# Designing a nanobody against holo-[acyl-carrier-protein] synthase

The target is holo-[acyl-carrier-protein] synthase from an unclassified Oleiphilus.

Target sequence: MTVKGIGNDLVEIQRIARSLERYGERFAKRILSPNEFDSFLESNRPDNFLAKRFAVKEAVSKALGTGVSQGITWHDIELAHSVSGQPVAVLHQKAKLKMEEMGAETIHISLSDESGLVSAFAVLS

Starting nanobody, numbered sequentially along its chain: QVQLVESGGGLVQPGRSLRLSCAASGYTTSIYGAAWYRQAPGKQRELVASIYFLGKTKYADSVKGRFTISRDNGKNTVYLQMNSLKPEDTAVYYCNVGNNDYWGQGTQVTVSS

A model of the two together, with the target as the first chain:
């Protein structure tokens, strides 16, 4: 089994907060899928919530080698959690097709946040 | 530096009211989500009240109808209005605002005859 792609991203939560202040919920809806946006509305830490999804979507898009481009949208990459609470990426549409094109069978993600920063890693294998 | 300062606590008799304030300063420019927690001696910190991005609020069952969370984004401040206070409400009260993990020192609320 080989690594087919890797990506990481580091996001300052305050940068996300400033974008929310400037653009309002329009910014959140651009990044978050409808299901993720519904969850965002139920979060008492919305800046942190959005920063985590932003970081994951960026890290995964880097692991795909595309960024959020080439028909891959912010909504095609979702952050979910397993029954044990572990973060899991769910890919849809062209993001899923790109993963298959690369011959990758699984995607692994890891998240950490501290001191106003969010770090996300993604590995395709 | 991001700072959270809770204030407004004190010693009061049962049935009285207090208004807690949480002032946020630093890189935070607006409060989009916030919560009040409390911790009594020997107990775990518990969620008391939340306010969400669009202004919806939720409360722990033990405080519903008595406590009200609100915010004033012009002052970067979150409030907890606490009415009909009971001895069971005695705790250190902490706020948390939506874009940091910092906990301040809290403000002590003591409800006693």
């Amino acid at each position: 089994m080989t690594v087919k792609g890797i990506g990481n991203d580091l996001v300052e939560i305050q940068r996300i907060a400033r974008s929310l202040e400037r653009y309002g919920e329009r910014f959140a809806k651009r990044i978050l899928s409808p299901n993720e946006f519904d969850s965002f509305l139920e979060s008492n830490r919305p800046d942190n919530f959005l920063a985590k999804r932003f970081a994951v979507k960026e890290a995964v898009s880097k692991a795909l080698g595309t960024g959020v481009s080439q028909g891959i949208t912010w909504h095609d990459i979702e952050l979910a959690h397993s029954v044990s609470g572990q973060p899991v990426a769910v890919l849809h549409q062209k993001a899923k097709l790109k993963m298959e094109e690369m011959g990758a069978e699984t995607i692994h993600i890891s998240l950490s946040d501290e001191s106003g920063l969010v770090s996300a890693f993604a590995v395709l294998s | 530096q991001v700072q959270l300062v809770e204030s407004g606590g004190g010693l009061v008799q049962p049935g009285r009211s207090l208004r807690l304030s949480c002032a946020a300063s630093g890189y935070t420019t607006s409060i989009y989500g916030a919560a009040w927690y409390r911790q009594a001696p020997g107990k775990q910190r518990e969620l008391v009240a939340s306010i969400y991005f669009l202004g919806k609020t939720k409360y722990a069952d033990s405080v519903k109808g008595r406590f009200t969370i609100s915010r004033d984004n012009g002052k970067n401040t979150v409030y907890l209005q606490m009415n009909s206070l009971k001895p069971e409400d005695t705790a250190v009260y902490y706020c948390n605002v939506g874009n940091n993990d910092y906990w301040g020192q809290g403000t002590q609320v003591t409800v006693s005859s």

Nothing here has been measured: all structures and all effects on binding are a model's predictions.

## CDR1 and its neighboring loops

The first variant changes the binder's Gly33 to Ser and Asp101 to Val, and its predicted grip on the target is far looser than before. Gly33, in CDR1, only grazes the target's Asn44 and Pro46. Asp101, in CDR3, forms a salt bridge with target Arg45, although it also lies near the like-charged Asp113. The variant cannot be placed reliably on the target. Serine may crowd a tight spot, and valine cannot form the salt bridge, but their effects cannot be separated. The starting sequence remains the working design.

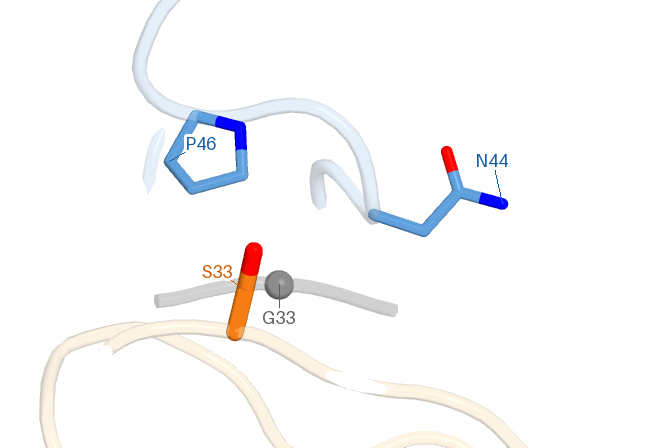
Gly33 to Ser near target Asn44 and Pro46, with the old side chain gray, the new one orange and target residues blue. Each close-up shows one of several predicted models, with close polar atoms joined by dashes; some don't hold up in repeat predictions, and the text doesn't count them.

With Tyr27 to Lys and Leu54 to Ile, the variant is set against the working design, and its modelled binding is much inferior. Originally, Tyr27 in CDR1 rests against target Gln14, and Leu54 in CDR2 against target Leu41. Lysine trades a flat ring for a flexible charged chain, while isoleucine moves a branch closer to the backbone. No dependable arrangement emerges, and both replacements are dropped.

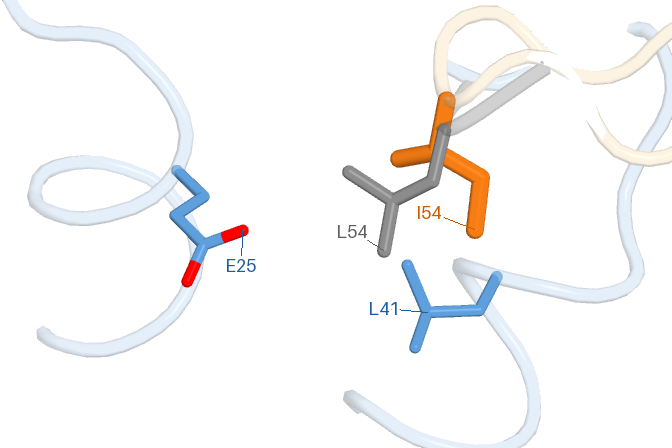
Leu54 to Ile near target Glu25 and Leu41, overlaid on the earlier design's pose.

The predicted verdict on Tyr27 to Arg alone is greatly reduced binding. The ring lying against target Gln14 is gone, and the model no longer settles on a complex. Together with the lysine variant, this suggests that a long, positive side chain substitutes poorly for the ring. Tyr27 stays.

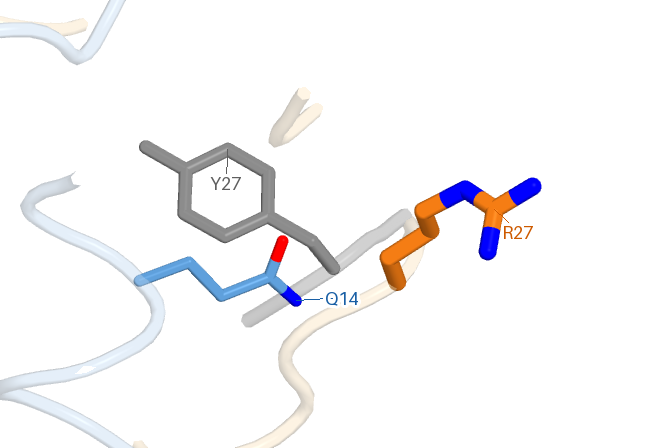
Tyr27 to Arg near target Gln14, overlaid on the earlier design's pose.

Looking at Ser50 to Ile, the computed binding verdict is unfavorable. Ser50, in CDR2, hydrogen-bonds to Asn44 in a target loop. Isoleucine is bulkier and has no hydroxyl to offer, which may explain why the variant's placement becomes uncertain. The working design keeps serine.

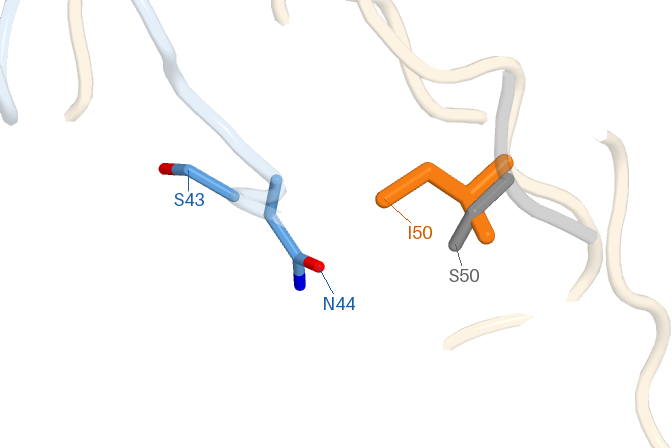
Ser50 to Ile beside target Ser43 and Asn44.

## The target's helices and the loop at Asn44

The Tyr32 to Arg variant's grip is predicted to be tighter than before. In CDR1, Tyr32 lies against the target's helical Leu20 and Glu21 and hydrogen-bonds to the Glu21 backbone. Arginine keeps the Leu20 contact, touches Ala17 and bonds to its backbone, and forms salt bridges with Glu21 and Asp47. Its hydrocarbon stem and positive tip seem well matched to a nonpolar patch flanked by acids. Binder Thr29 also gains contact with Glu21, although binder Ala34 loses its backbone hydrogen bond to target Asn44. This becomes the working design.

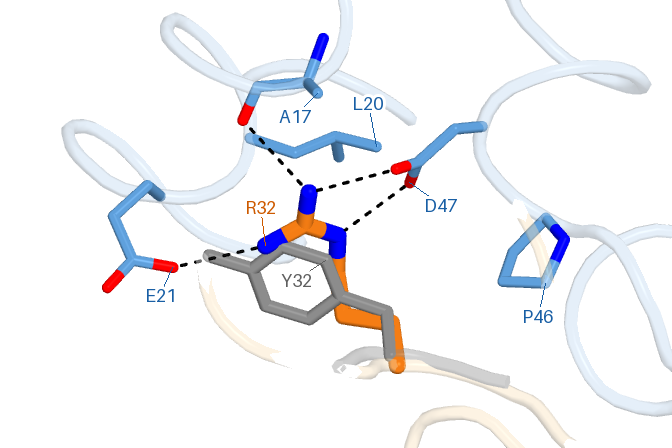
Tyr32 to Arg among target Ala17, Leu20, Glu21, Pro46 and Asp47.

When Phe53 to His and Leu54 to Tyr are compared with that design, predicted binding is far inferior. Phe53, in CDR2, covers target Leu20, Gly24, Glu25 and Phe40, while Leu54 meets target Leu41. Histidine is smaller and more polar than phenylalanine, and tyrosine is bulkier than leucine. Either could disturb this largely nonpolar patch, but no trustworthy structure is available to decide. Neither is kept.

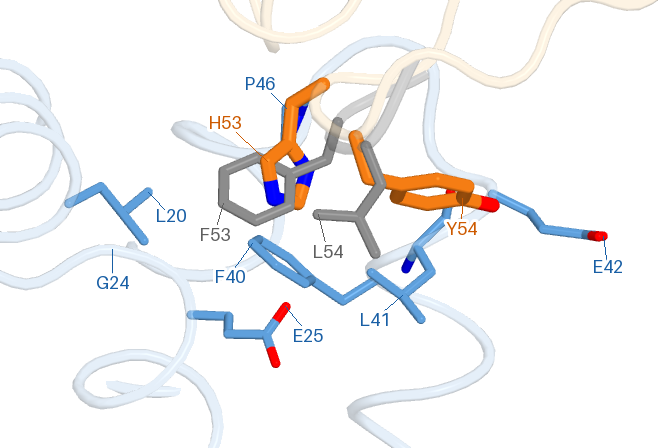
Phe53 to His and Leu54 to Tyr near target Leu20, Glu25, Phe40 and Leu41, overlaid on the earlier design's pose.

For Thr29 to Glu with Val97 to Asp, the modelled verdict is sharply reduced binding. Thr29 sits against target Ala17, Arg18 and Glu21, whereas Val97 in CDR3 has no consistent target contact. The variant finds no convincing position. Glutamate might be repelled by Glu21, or aspartate might unsettle the nanobody's own structure. The pair is discarded.

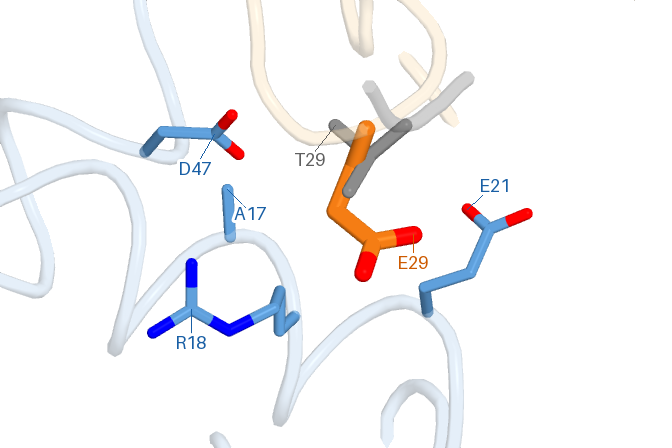
Thr29 to Glu near target Ala17, Arg18, Glu21 and Asp47, overlaid on the earlier design's pose.

Turning to Thr28 to Asn with Phe53 to Tyr, the binding prediction is favorable. Thr28 hydrogen-bonds to target Gln14, which the asparagine only brushes. Tyr53 keeps the ring's contacts with target Glu25 and Phe40, exchanging Leu20 and Gly24 for Leu41. Elsewhere, the backbone bond between binder Ala34 and target Asn44 returns, and binder Tyr102 meets target Ser115. The gain may reflect a small reseating of the whole interface and cannot be assigned to either replacement. Both enter the working design.

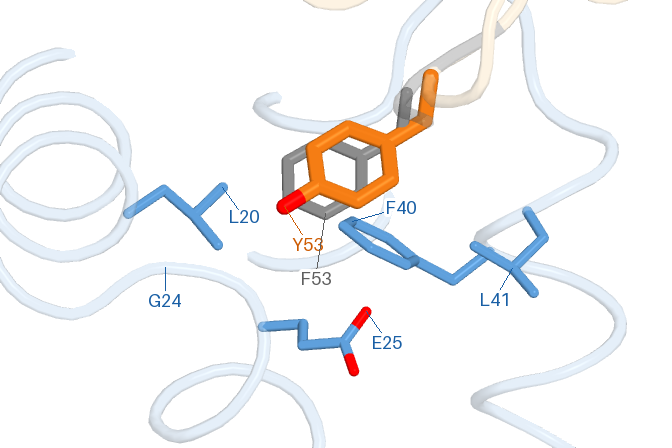
Phe53 to Tyr among target Leu20, Gly24, Glu25, Phe40 and Leu41.

The Ala35 to Ser variant is expected to hold the target more loosely than before. Ala35 in CDR1 makes only glancing contact with target Asn44, and serine adds a hydrogen bond to it. However, binder Asn99 loses its hydrogen bond to target Asp47. A new polar contact need not be a net gain, since it must repay the cost of shedding water and of any disturbance elsewhere. Ala35 stays.

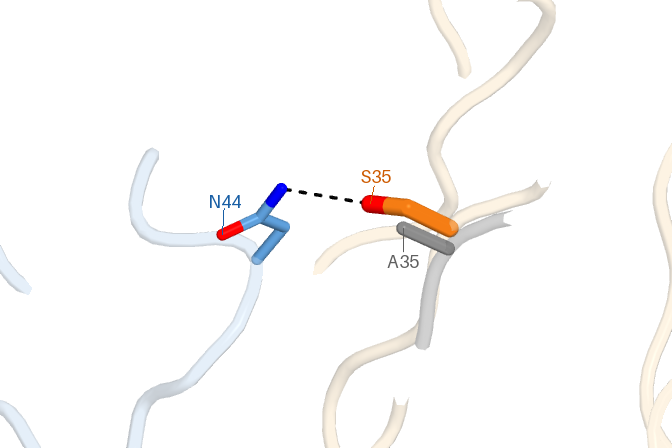
Ala35 to Ser beside target Asn44.

## The large side chains of CDR1 and CDR2

Set against the working design, the Tyr27 to Gly variant has inferior predicted binding. By now Tyr27 only skims target Gln14 and Asp47, and glycine makes no lasting contact. Yet the losses spread: the binder's Ala34 and Asn99 lose their hydrogen bonds to target Asn44 and Asp47, respectively, and its Tyr102 leaves target Ser115. The ring may help hold CDR1 in shape, a role that would also fit the lysine and arginine results. Tyrosine is retained.

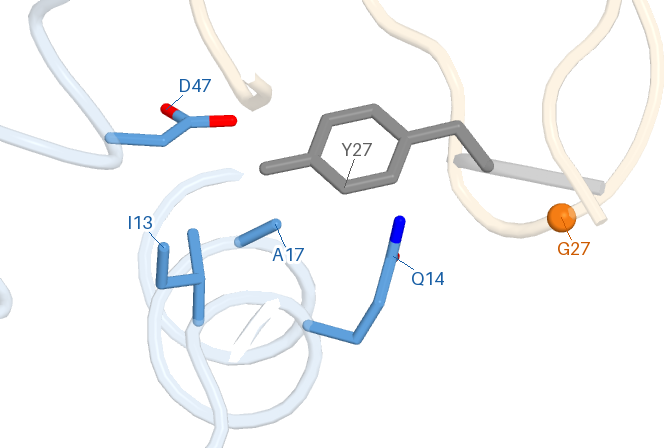
Tyr27 to Gly near target Ile13, Gln14, Ala17 and Asp47.

The computed verdict on returning Arg32 to Tyr is greatly reduced binding. Arginine bonds to the target's Ala17 backbone, lies against Leu20 and pairs with Glu21 and Asp47. Neutral tyrosine cannot form those salt bridges, and the complex becomes poorly defined. Both directions of this exchange thus point to a preference for arginine, which is kept.

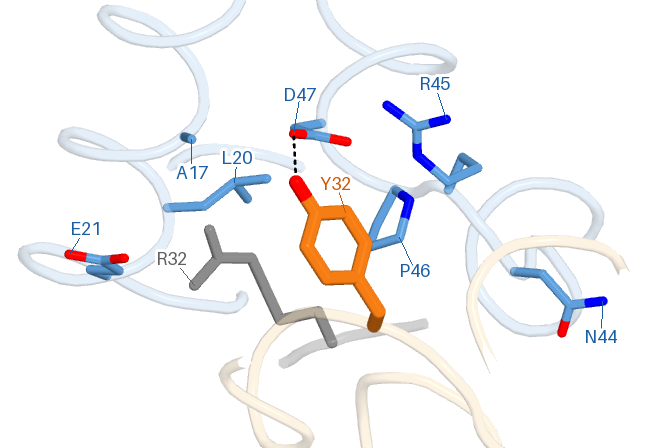
Arg32 to Tyr near target Ala17, Leu20, Glu21 and Asp47.

Looking at Tyr53 to Glu, the predicted verdict is strongly unfavorable. Tyr53 rests on target Glu25, Phe40 and Leu41, while the glutamate variant has no reliable bound structure. The likely problem is that a broad ring gives way to a negative charge, placed beside nonpolar residues and another acid. Tyr53 stays.

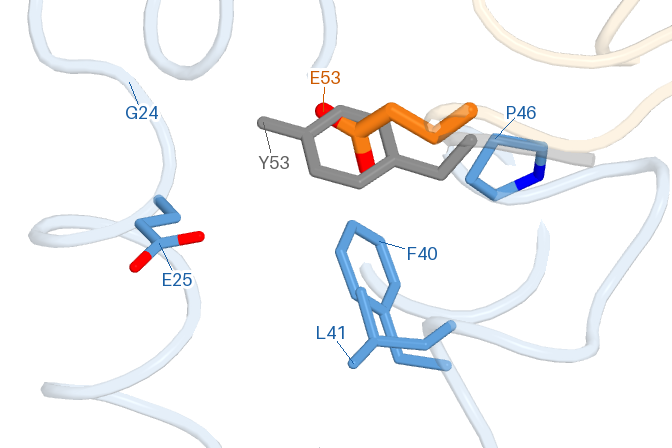
Tyr53 to Glu near target Glu25, Phe40 and Leu41.

With Arg32 to Tyr and Tyr53 to Phe together, the modelled grip is far looser than before. The salt bridges to target Glu21 and Asp47 are forfeited, the ring facing target Glu25, Phe40 and Leu41 loses its hydroxyl, and placement is again uncertain. Removing Arg32 already causes a large predicted loss by itself, so this says little about phenylalanine. The working design is unchanged.

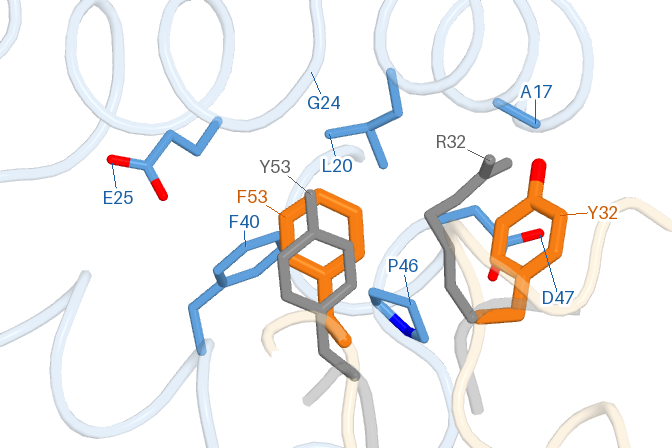
Arg32 to Tyr and Tyr53 to Phe near target Ala17, Leu20, Glu25, Phe40 and Asp47.

## The target's Glu42 to Arg45 stretch and its surroundings

The Asn96 to Leu variant is compared with the working design, and its predicted binding is superior. Asn96 in CDR3 hydrogen-bonds to target Arg45, whereas leucine lies against that residue. Arginine has a sizeable nonpolar stem, so a hydrophobic neighbor can suit it. The backbones of binder Gly98 and Asn99 now hydrogen-bond to Arg45, and Asn99 reaches target Ile13. These gains apparently outweigh the loss of Asn99's bond to target Asp47 and Tyr102's contact with target Ser115. Leu96 is carried forward.

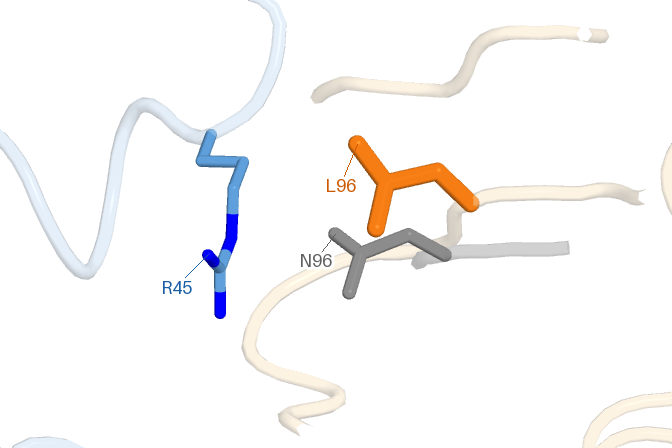
Asn96 to Leu beside target Arg45.

The verdict on Thr29 to Ser with Tyr52 to Phe is improved binding in the model. Thr29 rests against target Ala17, Arg18 and Glu21, while the smaller serine hydrogen-bonds to Glu21. In CDR2, Phe52 retains tyrosine's contacts with target Glu42 and Ser43 but not Asn44. Binder Tyr27 also settles against target Gln14. The new hydrogen bond is a plausible contributor, although neither replacement is tested alone. Both join the working design.

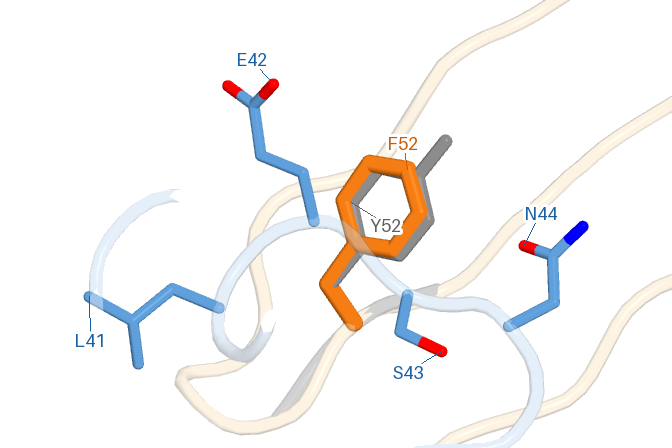
Tyr52 to Phe near target Leu41, Glu42, Ser43 and Asn44.

For Gly26 to Ser with Tyr53 to His, the expected effect on binding is strongly unfavorable. Gly26 in CDR1 scarcely reaches target Gln14. Tyr53 covers target Glu25, Phe40 and Leu41, and now also hydrogen-bonds to the Glu25 backbone. The variant cannot be positioned with confidence. Histidine may be too short and polar for this patch, but serine could also restrict a backbone shape that glycine permits. Both are dropped.

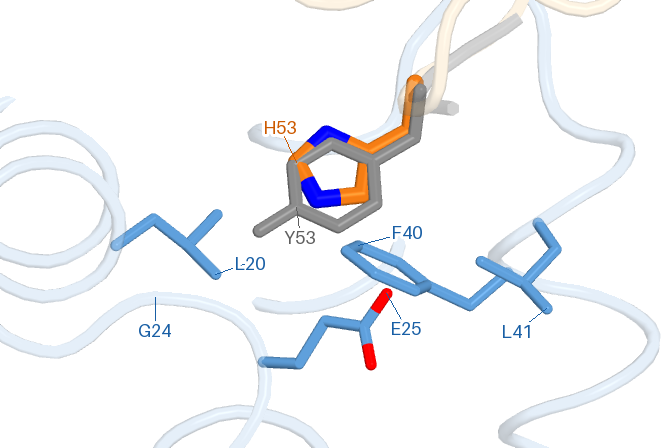
Tyr53 to His near target Leu20, Glu25, Phe40 and Leu41.

## What this target wants from a binder

The best design overall carries Thr28 to Asn, Thr29 to Ser, Tyr32 to Arg, Tyr52 to Phe, Phe53 to Tyr and Asn96 to Leu. It is predicted to bind far better than the starting nanobody, though its modelled interface is only moderately certain.

Final sequence: QVQLVESGGGLVQPGRSLRLSCAASGYNSSIRGAAWYRQAPGKQRELVASIFYLGKTKYADSVKGRFTISRDNGKNTVYLQMNSLKPEDTAVYYCLVGNNDYWGQGTQVTVSS

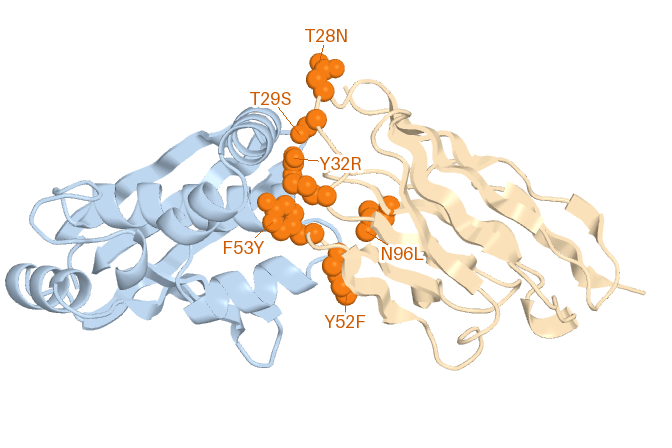
The final complex, with the target pale blue, the binder pale orange and side chains that differ from the start as orange spheres.

In CDR1, the predictions favor arginine at position 32, lying along target Ala17 and Leu20 and pairing with Glu21 and Asp47. They also favor tyrosine at 27, against target Gln14 and Asp47. Small hydroxyl side chains at binder positions 29 and 30 supply hydrogen bonds to target Glu21.

In CDR2, they favor a six-membered aromatic ring at 53, over target Glu25, Phe40 and Leu41, and Ser50 as a partner for target Asn44. Around these, the binder's Phe52 meets target Glu42 and Ser43, its Leu54 meets Leu41, and its Lys56 forms a salt bridge with Glu42. In CDR3, they favor nonpolar leucine at 96 against target Arg45, with nearby backbone groups supplying the hydrogen bonds.

The predictions argue against arginine or glycine at binder position 27, tyrosine at 32, serine at 35, isoleucine at 50 and glutamate at 53. Histidine at 53, glutamate at 29 and valine at 101 are also suspect, but each appears only alongside another replacement, so the case against them is less certain.